Target, a Myb-like DNA-binding domain protein from Strongyloidea: MARVLNRTAQDVTTMAGKLKHMKQTFVEWTQTEQKQLEAALQQFPKGCEERWDKIAAAVPTKTKEQCQQRLKELVELVRRKKAGKT

Starting binder, a nanobody of 124 residues: DVQLVESGGGLVHPGGSLRLSCAASGRTISTLDLGWFRQAPGKDREFVAAIEGSDGNTYYADSVQGRFTISRDNDKNSVYLQMNSLKPEDTAVYYCAAQRENGEAQLQRLYQYWGRGTQVTVSS

Folding the sequences together gives this model.
């Protein structure tokens, strides 16, 4: 009895945990914010003094850490993109 | 002002090879990030491969890793894409692109200069 209930509760908890994890790791980026980041990456290239502070100032609705994480995610996404997938 | 001219595209059977060339003018390629991007019919343009200007570091999309090789010849101010083991899903227009070196060589939206493209068709 307890094992069956615990297994069912764990199945529900595991599914809810996967959904919660997806929501927690997803930081929303609007089209406006994305364009701001792209422009800032061009304006403040590698080697620019205080680069990430300047980029974050250009995307005022995001933190420096969120901008850095977004770049990492974008690079990973384009690297993994497969020909023919829709 | 940078101009890029691609060549070397064509029709090839699956498993075949092609070598794409991109001749750059206006700036020395050692000061540029250079990349290859492709667009299949009805799809968005996607990253294929890139090479950083001064360090020569290379990057590849997962779908081409181990089959494609990007290289450059500073004397000819040119970049190349050797494409081996070609598959039908590699069929696309291939674009050479350049940007001032900024360390973000894989992101197409940051690239400032683009060639007209060369068609690659892989068909049985």
């Amino acid at each position: 009895m307890a094992r069956v209930l615990n297994r069912t509760a764990q199945d529900v908890t595991t599914m809810a945990g996967k959904l919660k994890h997806m929501k927690q790791t997803f930081v929303e980026w609007t089209q406006t914010e994305q364009k701001q980041l792209e422009a800032a990456l061009q304006q403040f290239p590698k080697g620019c003094e205080e680069r990430w502070d300047k980029i974050a100032a250009a995307v005022p609705t995001k933190t420096k850490e969120q901008c850095q994480q977004r770049l990492k995610e974008l690079v990973e996404l384009v690297r993994r993109k497969k020909a023919g997938k829709t | 002002d940078v101009q890029l001219v691609e060549s070397g595209g064509g029709l090839v059977h699956p498993g075949g090879s092609l070598r794409l060339s991109c001749a750059a003018s206006g700036r020395t390629i050692s000061t540029l990030d250079l990349g290859w991007f492709r667009q299949a019919p009805g799809k968005d343009r996607e990253f294929v491969a890139a090479i950083e200007g001064s360090d020569g570091n290379t990057y590849y999309a997962d779908s081409v890793q181990g089959r494609f090789t990007i290289s450059r010849d500073n004397d000819k101010n040119s970049v190349y894409l050797q494409m081996n083991s070609l598959k039908p899903e590699d069929t696309a227009v291939y674009y050479c692109a350049a940007q001032r070196e900024n360390g973000e060589a894989q992101l197409q939206r940051l690239y400032q200069y683009w060639g007209r493209g060369t068609q690659v068709t892989v068909s049985s």

The site combines helical residues of the target (E38, L41, Q42, R51, L71, L74, V75, V78, R79 and R80) with loop residues (P45, K46, K81, K82 and G84). The nanobody meets it mainly through CDR3. From the binder's framework, D62 forms a salt bridge and a backbone hydrogen bond with target R79 and rests on R80, while E46 lies against target K81. Numbering runs sequentially along each chain, without an antibody scheme.

All structures, and all verdicts on whether binding rises, falls or holds, come from computation and not from measurement. Each round alters the baseline, the best design so far. Every swap is in the binder's CDR3, and the residues it is said to touch are the target's.

Round 1 makes the swap R109→L. The arginine lies against E38 and forms a salt bridge with it. Predicted affinity falls. Leucine still touches E38, but it probably suffers from giving up the charge pair without finding a new partner.

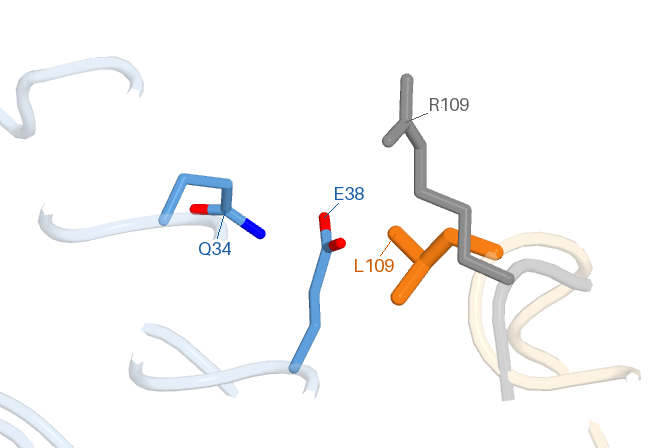
R109→L beside target Q34 and E38, with the old side chain gray, the new one orange and target residues blue. The close-ups each come from a single predicted structure, whose polar contacts are dashed; some don't hold up in repeat predictions, and the text doesn't count them.

Round 2 tries L110→H. The leucine contacts E38, L41 and Q42, and makes a hydrogen bond to Q42 that involves the backbone. The swap is predicted to weaken binding greatly, and the model finds no reliable placement for the binder. A flat, polar ring may be a poor substitute for leucine against the hydrophobic L41.

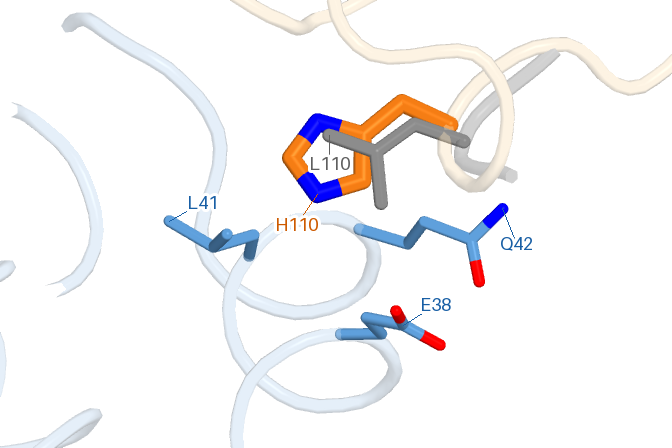
L110→H overlaid on the baseline pose, with target E38, L41 and Q42.

Round 3 combines L107→M + L110→R. L107 sits on the nonpolar pair L74 and V75, and L110 on the helix bearing L41. The variant comes out far behind in the prediction, with no dependable pose. Methionine is hydrophobic but more flexible than leucine, and arginine brings a charge toward L41. Either could be responsible.

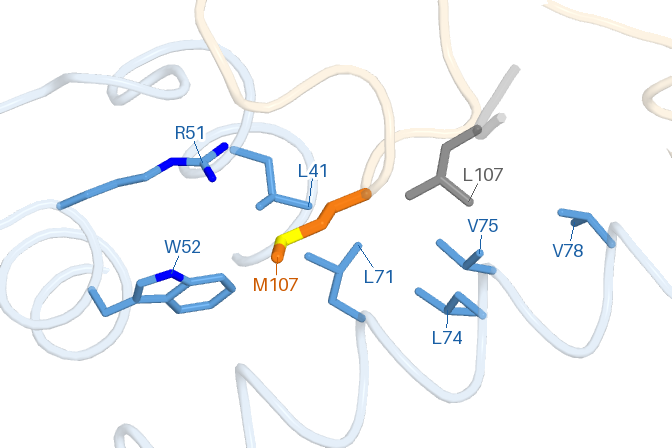
L107→M overlaid on the baseline pose, with target residues including L71, L74, V75 and V78.

Round 4 tests N102→R + L110→R. N102 touches P45 and makes backbone hydrogen bonds to K46 and R51, while L110 covers L41 and its neighbours. By the model, this design is much less likely to bind, and its position is uncertain. Arginine at 102 could be repelled by K46 and R51, although the loss of L110 may be explanation enough.

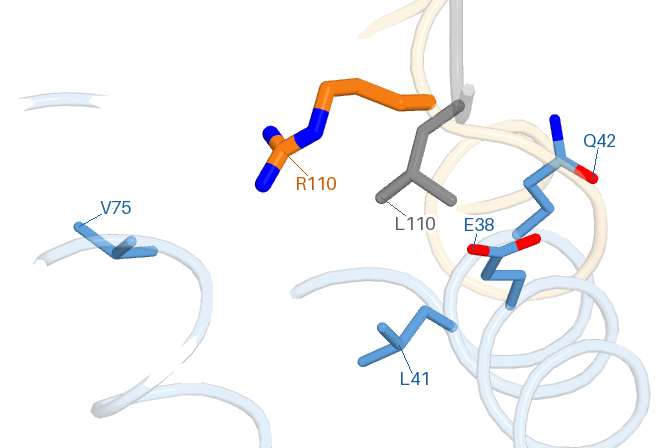
L110→R overlaid on the baseline pose, with target E38, L41, Q42 and V75.

Round 5 pairs E104→D + L110→G. E104 forms a salt bridge with R51 and leans on L71, and L110 again starts out against E38, L41 and Q42. The modelled interface deteriorates severely, leaving no trustworthy pose. Aspartate keeps the charge with less reach, and glycine removes a side chain altogether, so both may withdraw useful contact.

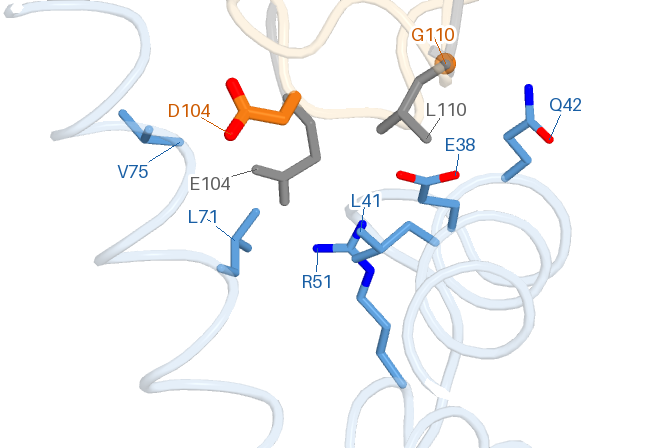
E104→D + L110→G overlaid on the baseline pose, with target E38, L41, Q42, R51, L71 and V75.

Round 6 introduces N102→S + R109→F, replacing the asparagine beside P45, K46 and R51 and the arginine paired with E38. Predicted affinity rises, and both swaps enter the baseline. S102 keeps only the main-chain hydrogen bond with K46. F109 spreads over E38, L41 and L74 and makes a backbone hydrogen bond to Q42, while L110 loses its own bond to Q42 and its contact with E38. A ring that reaches both target leucines plausibly repays the lost salt bridge, but this round cannot divide the credit between the swaps.

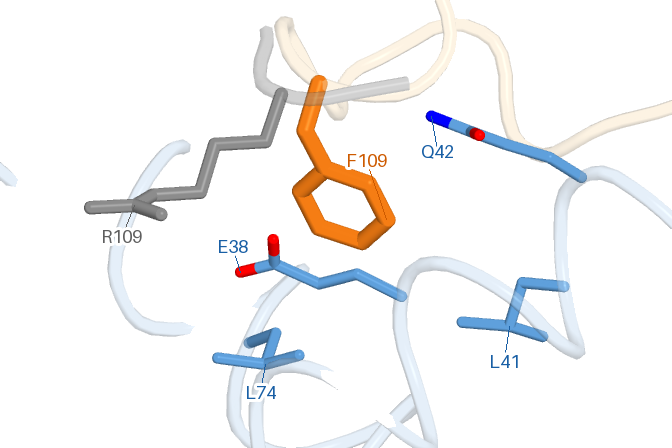
R109→F with target E38, L41, Q42 and L74.

Round 7 applies E104→D + F109→R. In the new baseline, E104 lies on L71 and V75, and F109 spans E38, L41 and L74. Predicted affinity falls steeply, and the binder shifts. R109 regains its salt bridge with E38, while D104 touches V75 and pairs with R79. Binder R100 reaches P45 and S102 reaches L41, but D62 loses its backbone bond to R79 and its packing on R79 and R80. The new charge pairs apparently cannot make up for the lost packing.

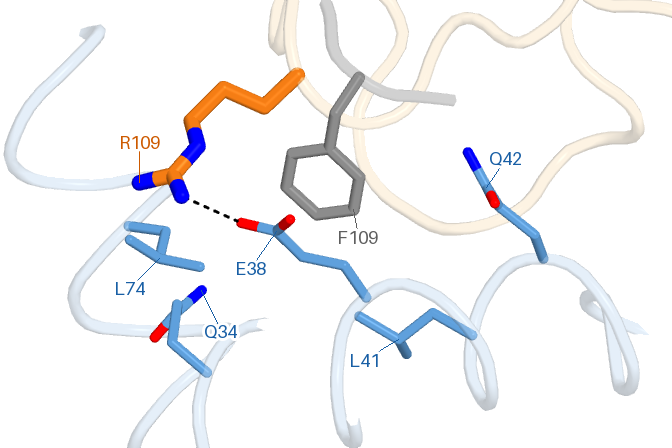
F109→R with target Q34, E38, L41, Q42 and L74.

Round 8 makes the single swap S102→G, where serine bonds to K46 through the main chain. Predicted affinity is essentially unchanged, and the baseline keeps serine. Glycine makes the same bond, which suggests that the hydroxyl adds little.

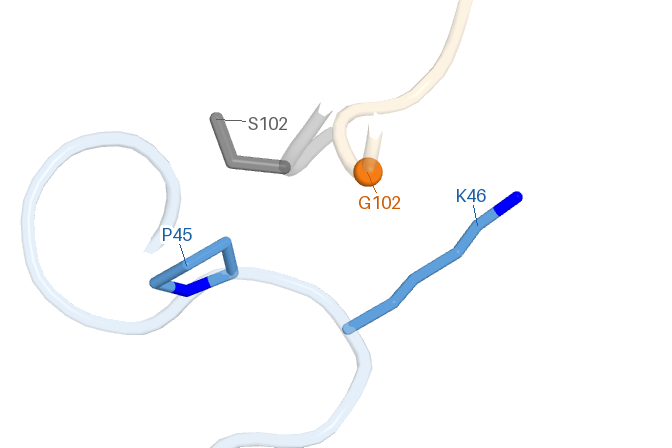
S102→G with target P45 and K46.

Round 9 tries F109→Q, exchanging the ring that covers E38, L41 and L74. The design comes out behind in the prediction. Glutamine touches only E38. Binder L110 recovers its contact with E38 and its bond to Q42, but L107 loses a contact it had with V78. The likely cost is the missing cover over the target's leucines.

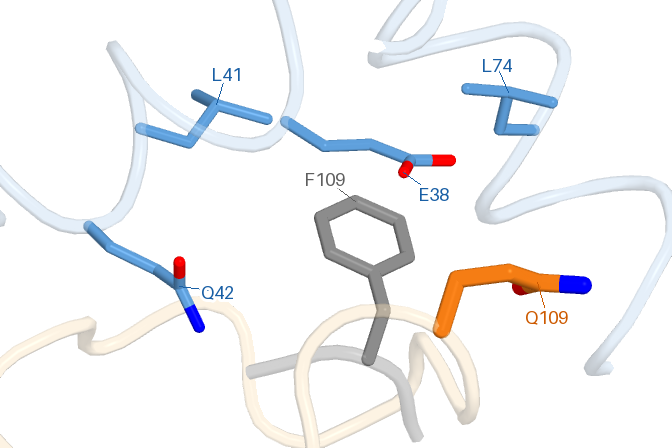
F109→Q with target E38, L41, Q42 and L74.

Round 10 tests Q106→W, at a glutamine that only grazes V75, V78 and R79. The swap is predicted to weaken binding sharply, and no convincing pose emerges. Light contact need not mean spare room, and the bulky indole may crowd the helix or distort CDR3.

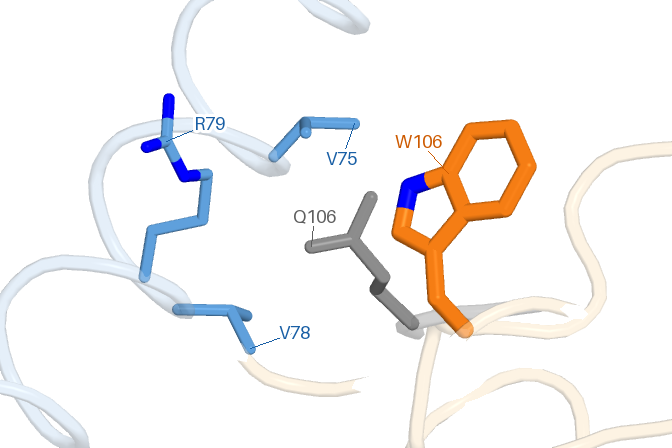
Q106→W with target V75, V78 and R79.

Round 11 joins F109→Y + L110→G. F109 rests on E38, L41 and L74, and L110 on L41 and Q42. The modelled interface deteriorates greatly. Y109 hydrogen-bonds to E38, touches E38 and L41, and makes a main-chain bond with Q42, but it misses L74. G110 scarcely reaches L41. The added polar bond seems a poor trade for the nonpolar contact lost at both positions.

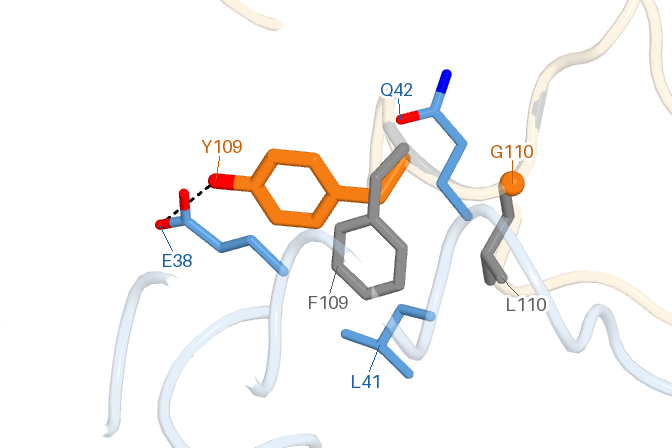
F109→Y + L110→G, the old binder overlaid on the new pose, with target E38, L41 and Q42.

Round 12 brings Q106→N + L107→Q. Q106 skims V75, V78 and R79, whereas L107 nestles against L74, V75 and V78. The variant is far less likely to bind, by the model, which cannot settle on a pose. Burying an amide against this hydrophobic patch is a plausible penalty, though the shorter residue at 106 may contribute.

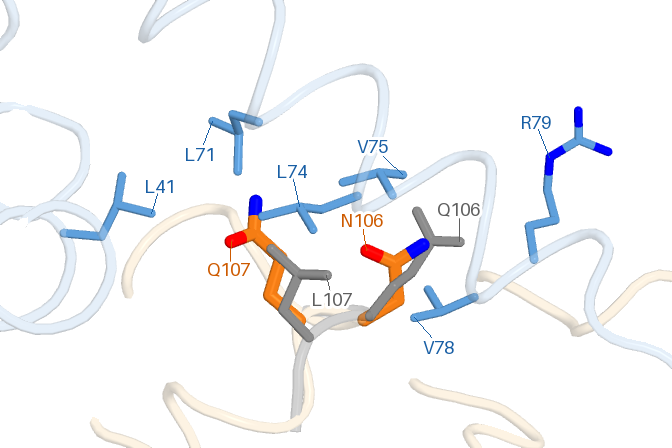
Q106→N + L107→Q overlaid on the baseline pose, with target L41, L71, L74, V75, V78 and R79.

Round 13 takes F109→Y alone, adding a hydroxyl to the ring that lies on E38, L41 and L74. Predicted affinity falls a long way, even with L110 in place. Tyrosine now touches only E38, and elsewhere binder E46 picks up K81. In both tyrosine variants the ring misses L74, perhaps because the hydroxyl is poorly accommodated near that nonpolar side chain.

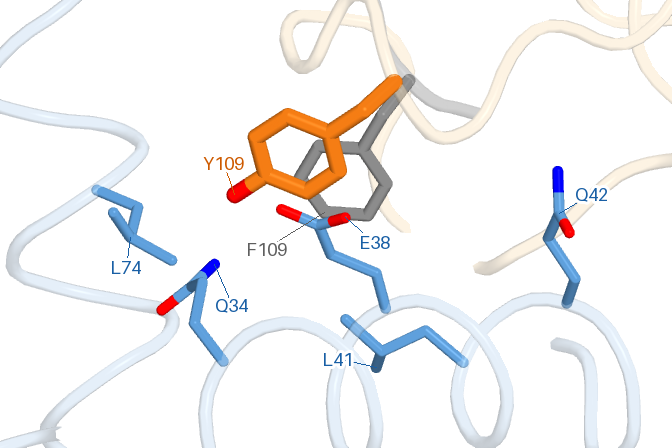
F109→Y with target Q34, E38, L41, Q42 and L74.

Round 14 substitutes F109→L at the same contact with E38, L41 and L74. The result is far behind in the prediction. As in round 1, leucine reaches only E38, and a contact gained between binder E46 and target K81 does not rescue it. Hydrophobicity alone appears insufficient without the ring's size and shape. The contacts do not explain why leucine fares worse than glutamine.

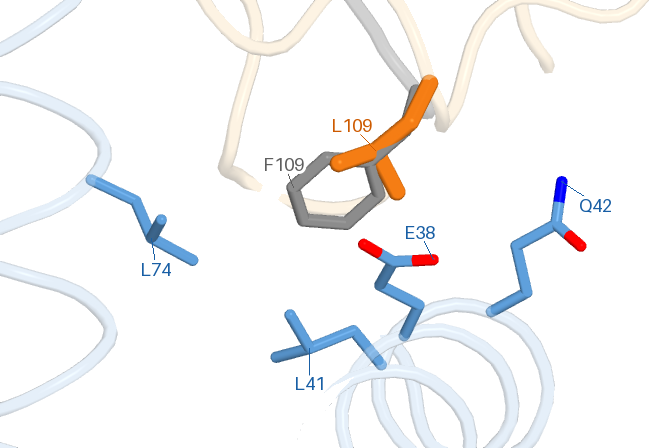
F109→L with target E38, L41, Q42 and L74.

Round 15 makes L110→D, where leucine lies on L41 and Q42. The modelled interface deteriorates badly, and the binder has no reliable position. A carboxylate is costly to bury against L41 and may also be repelled by the nearby E38.

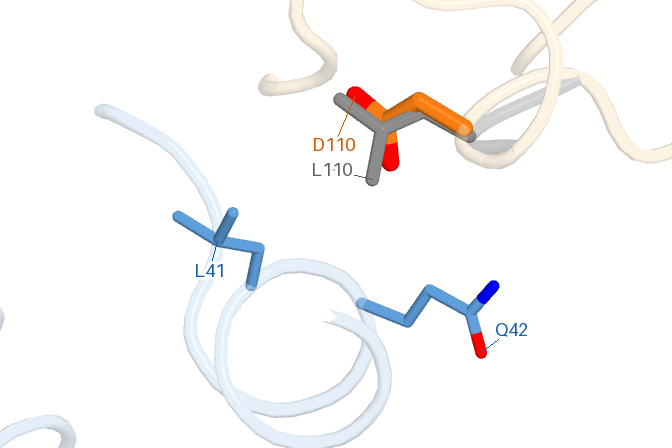
L110→D overlaid on the baseline pose, with target L41 and Q42.

Round 16 couples S102→I + E104→D. S102 holds the main chain of K46, and E104 lies across L71 and V75. Together the swaps are predicted to weaken binding greatly, with no credible pose. Branched isoleucine may strain the loop. Aspartate at 104 has now appeared in three poorly rated designs, but never alone, so its share remains uncertain.

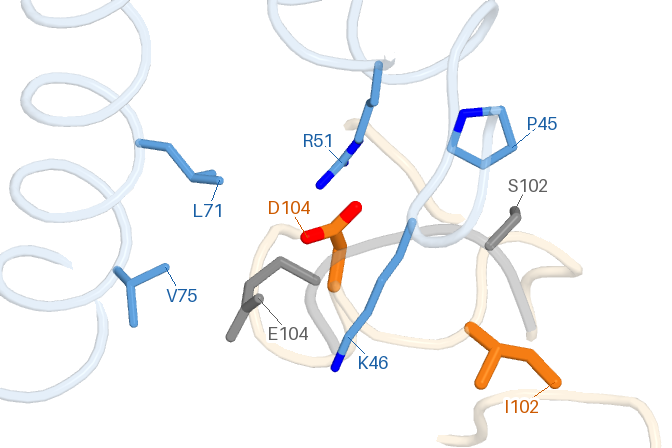
S102→I + E104→D overlaid on the baseline pose, with target P45, K46, R51, L71 and V75.

Round 17 tries F109→D in place of the ring over E38, L41 and L74. Predicted affinity plunges, and the model cannot place the binder with confidence. Aspartate probably both uncovers the leucines and sets a negative charge against E38.

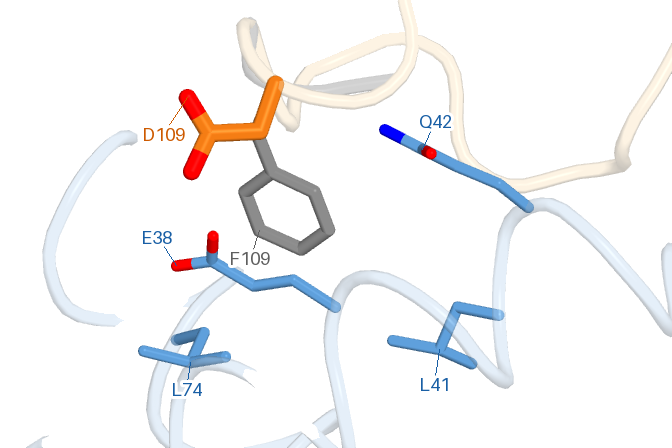
F109→D overlaid on the baseline pose, with target E38, L41, Q42 and L74.

Round 18 combines S102→A + L107→T, altering the residues that meet K46 and the patch of L74, V75 and V78. By the model, binding is much less likely, and no pose is dependable. Since glycine is tolerated at 102, suspicion falls mainly on the shorter, more polar threonine, although neither swap is tested alone.

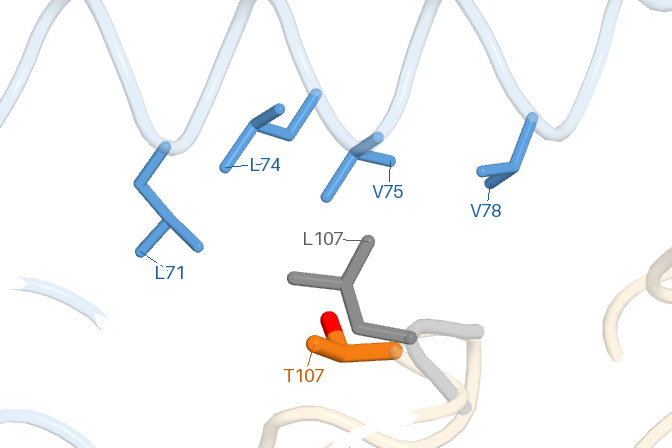
L107→T overlaid on the baseline pose, with target L71, L74, V75 and V78.

Round 19 makes E101→Y, at a glutamate with no consistent contact with the target. The modelled interface improves, and the swap joins the baseline. Y101 lies against P45, while binder E104 gains contact with K46 and Q106 settles onto V75. Aromatic rings pair well with proline, so the tyrosine probably adds a foothold and may steady the rest of the loop.

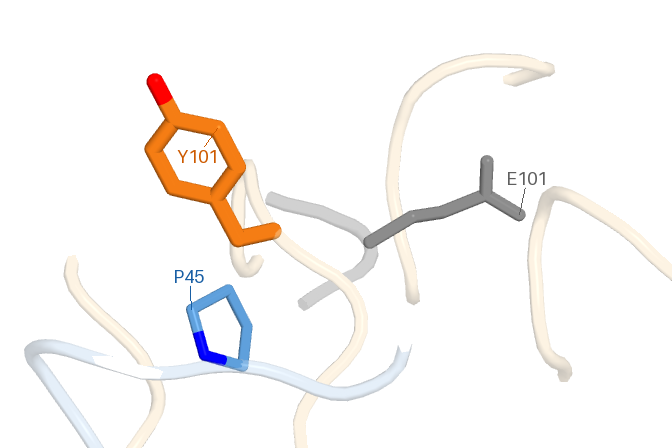
E101→Y with target P45.

The best design carries E101→Y + N102→S + R109→F. It comes out far ahead of the start in the prediction, and its interface is modelled with moderate confidence.

Final sequence: DVQLVESGGGLVHPGGSLRLSCAASGRTISTLDLGWFRQAPGKDREFVAAIEGSDGNTYYADSVQGRFTISRDNDKNSVYLQMNSLKPEDTAVYYCAAQRYSGEAQLQFLYQYWGRGTQVTVSS

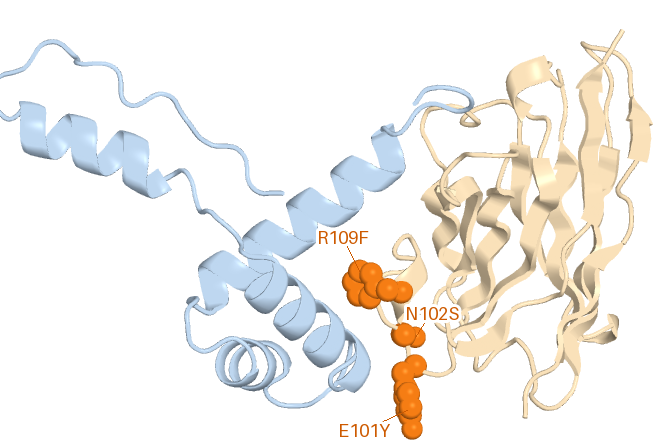
The final complex, with the target pale blue, the binder pale orange and side chains that differ from the start as orange spheres.

On this target, the predictions favor a CDR3 that covers the nonpolar faces of the helices. They favor phenylalanine at binder position 109, against target E38 and L41, with leucine at 110 on L41 and Q42. Leucine at 107 suits L74, V75 and V78, although its replacements all come paired with other swaps. Toward the target's loop, they favor tyrosine at 101 on P45 and a small residue, serine or glycine, at 102 for the main-chain bond to K46.

Around this core, the preferred model keeps binder E104 paired with target R51 and Q106 resting on V75. It also pairs binder D62 with target R79 and CDR2 residue E52 with K46, though neither binder position is varied. The predictions argue against polar or charged replacements for the two leucines, tryptophan at 106 and, less certainly, aspartate at 104. At 109, they disfavor acidic or amide side chains, and even such near relatives of phenylalanine as tyrosine and leucine.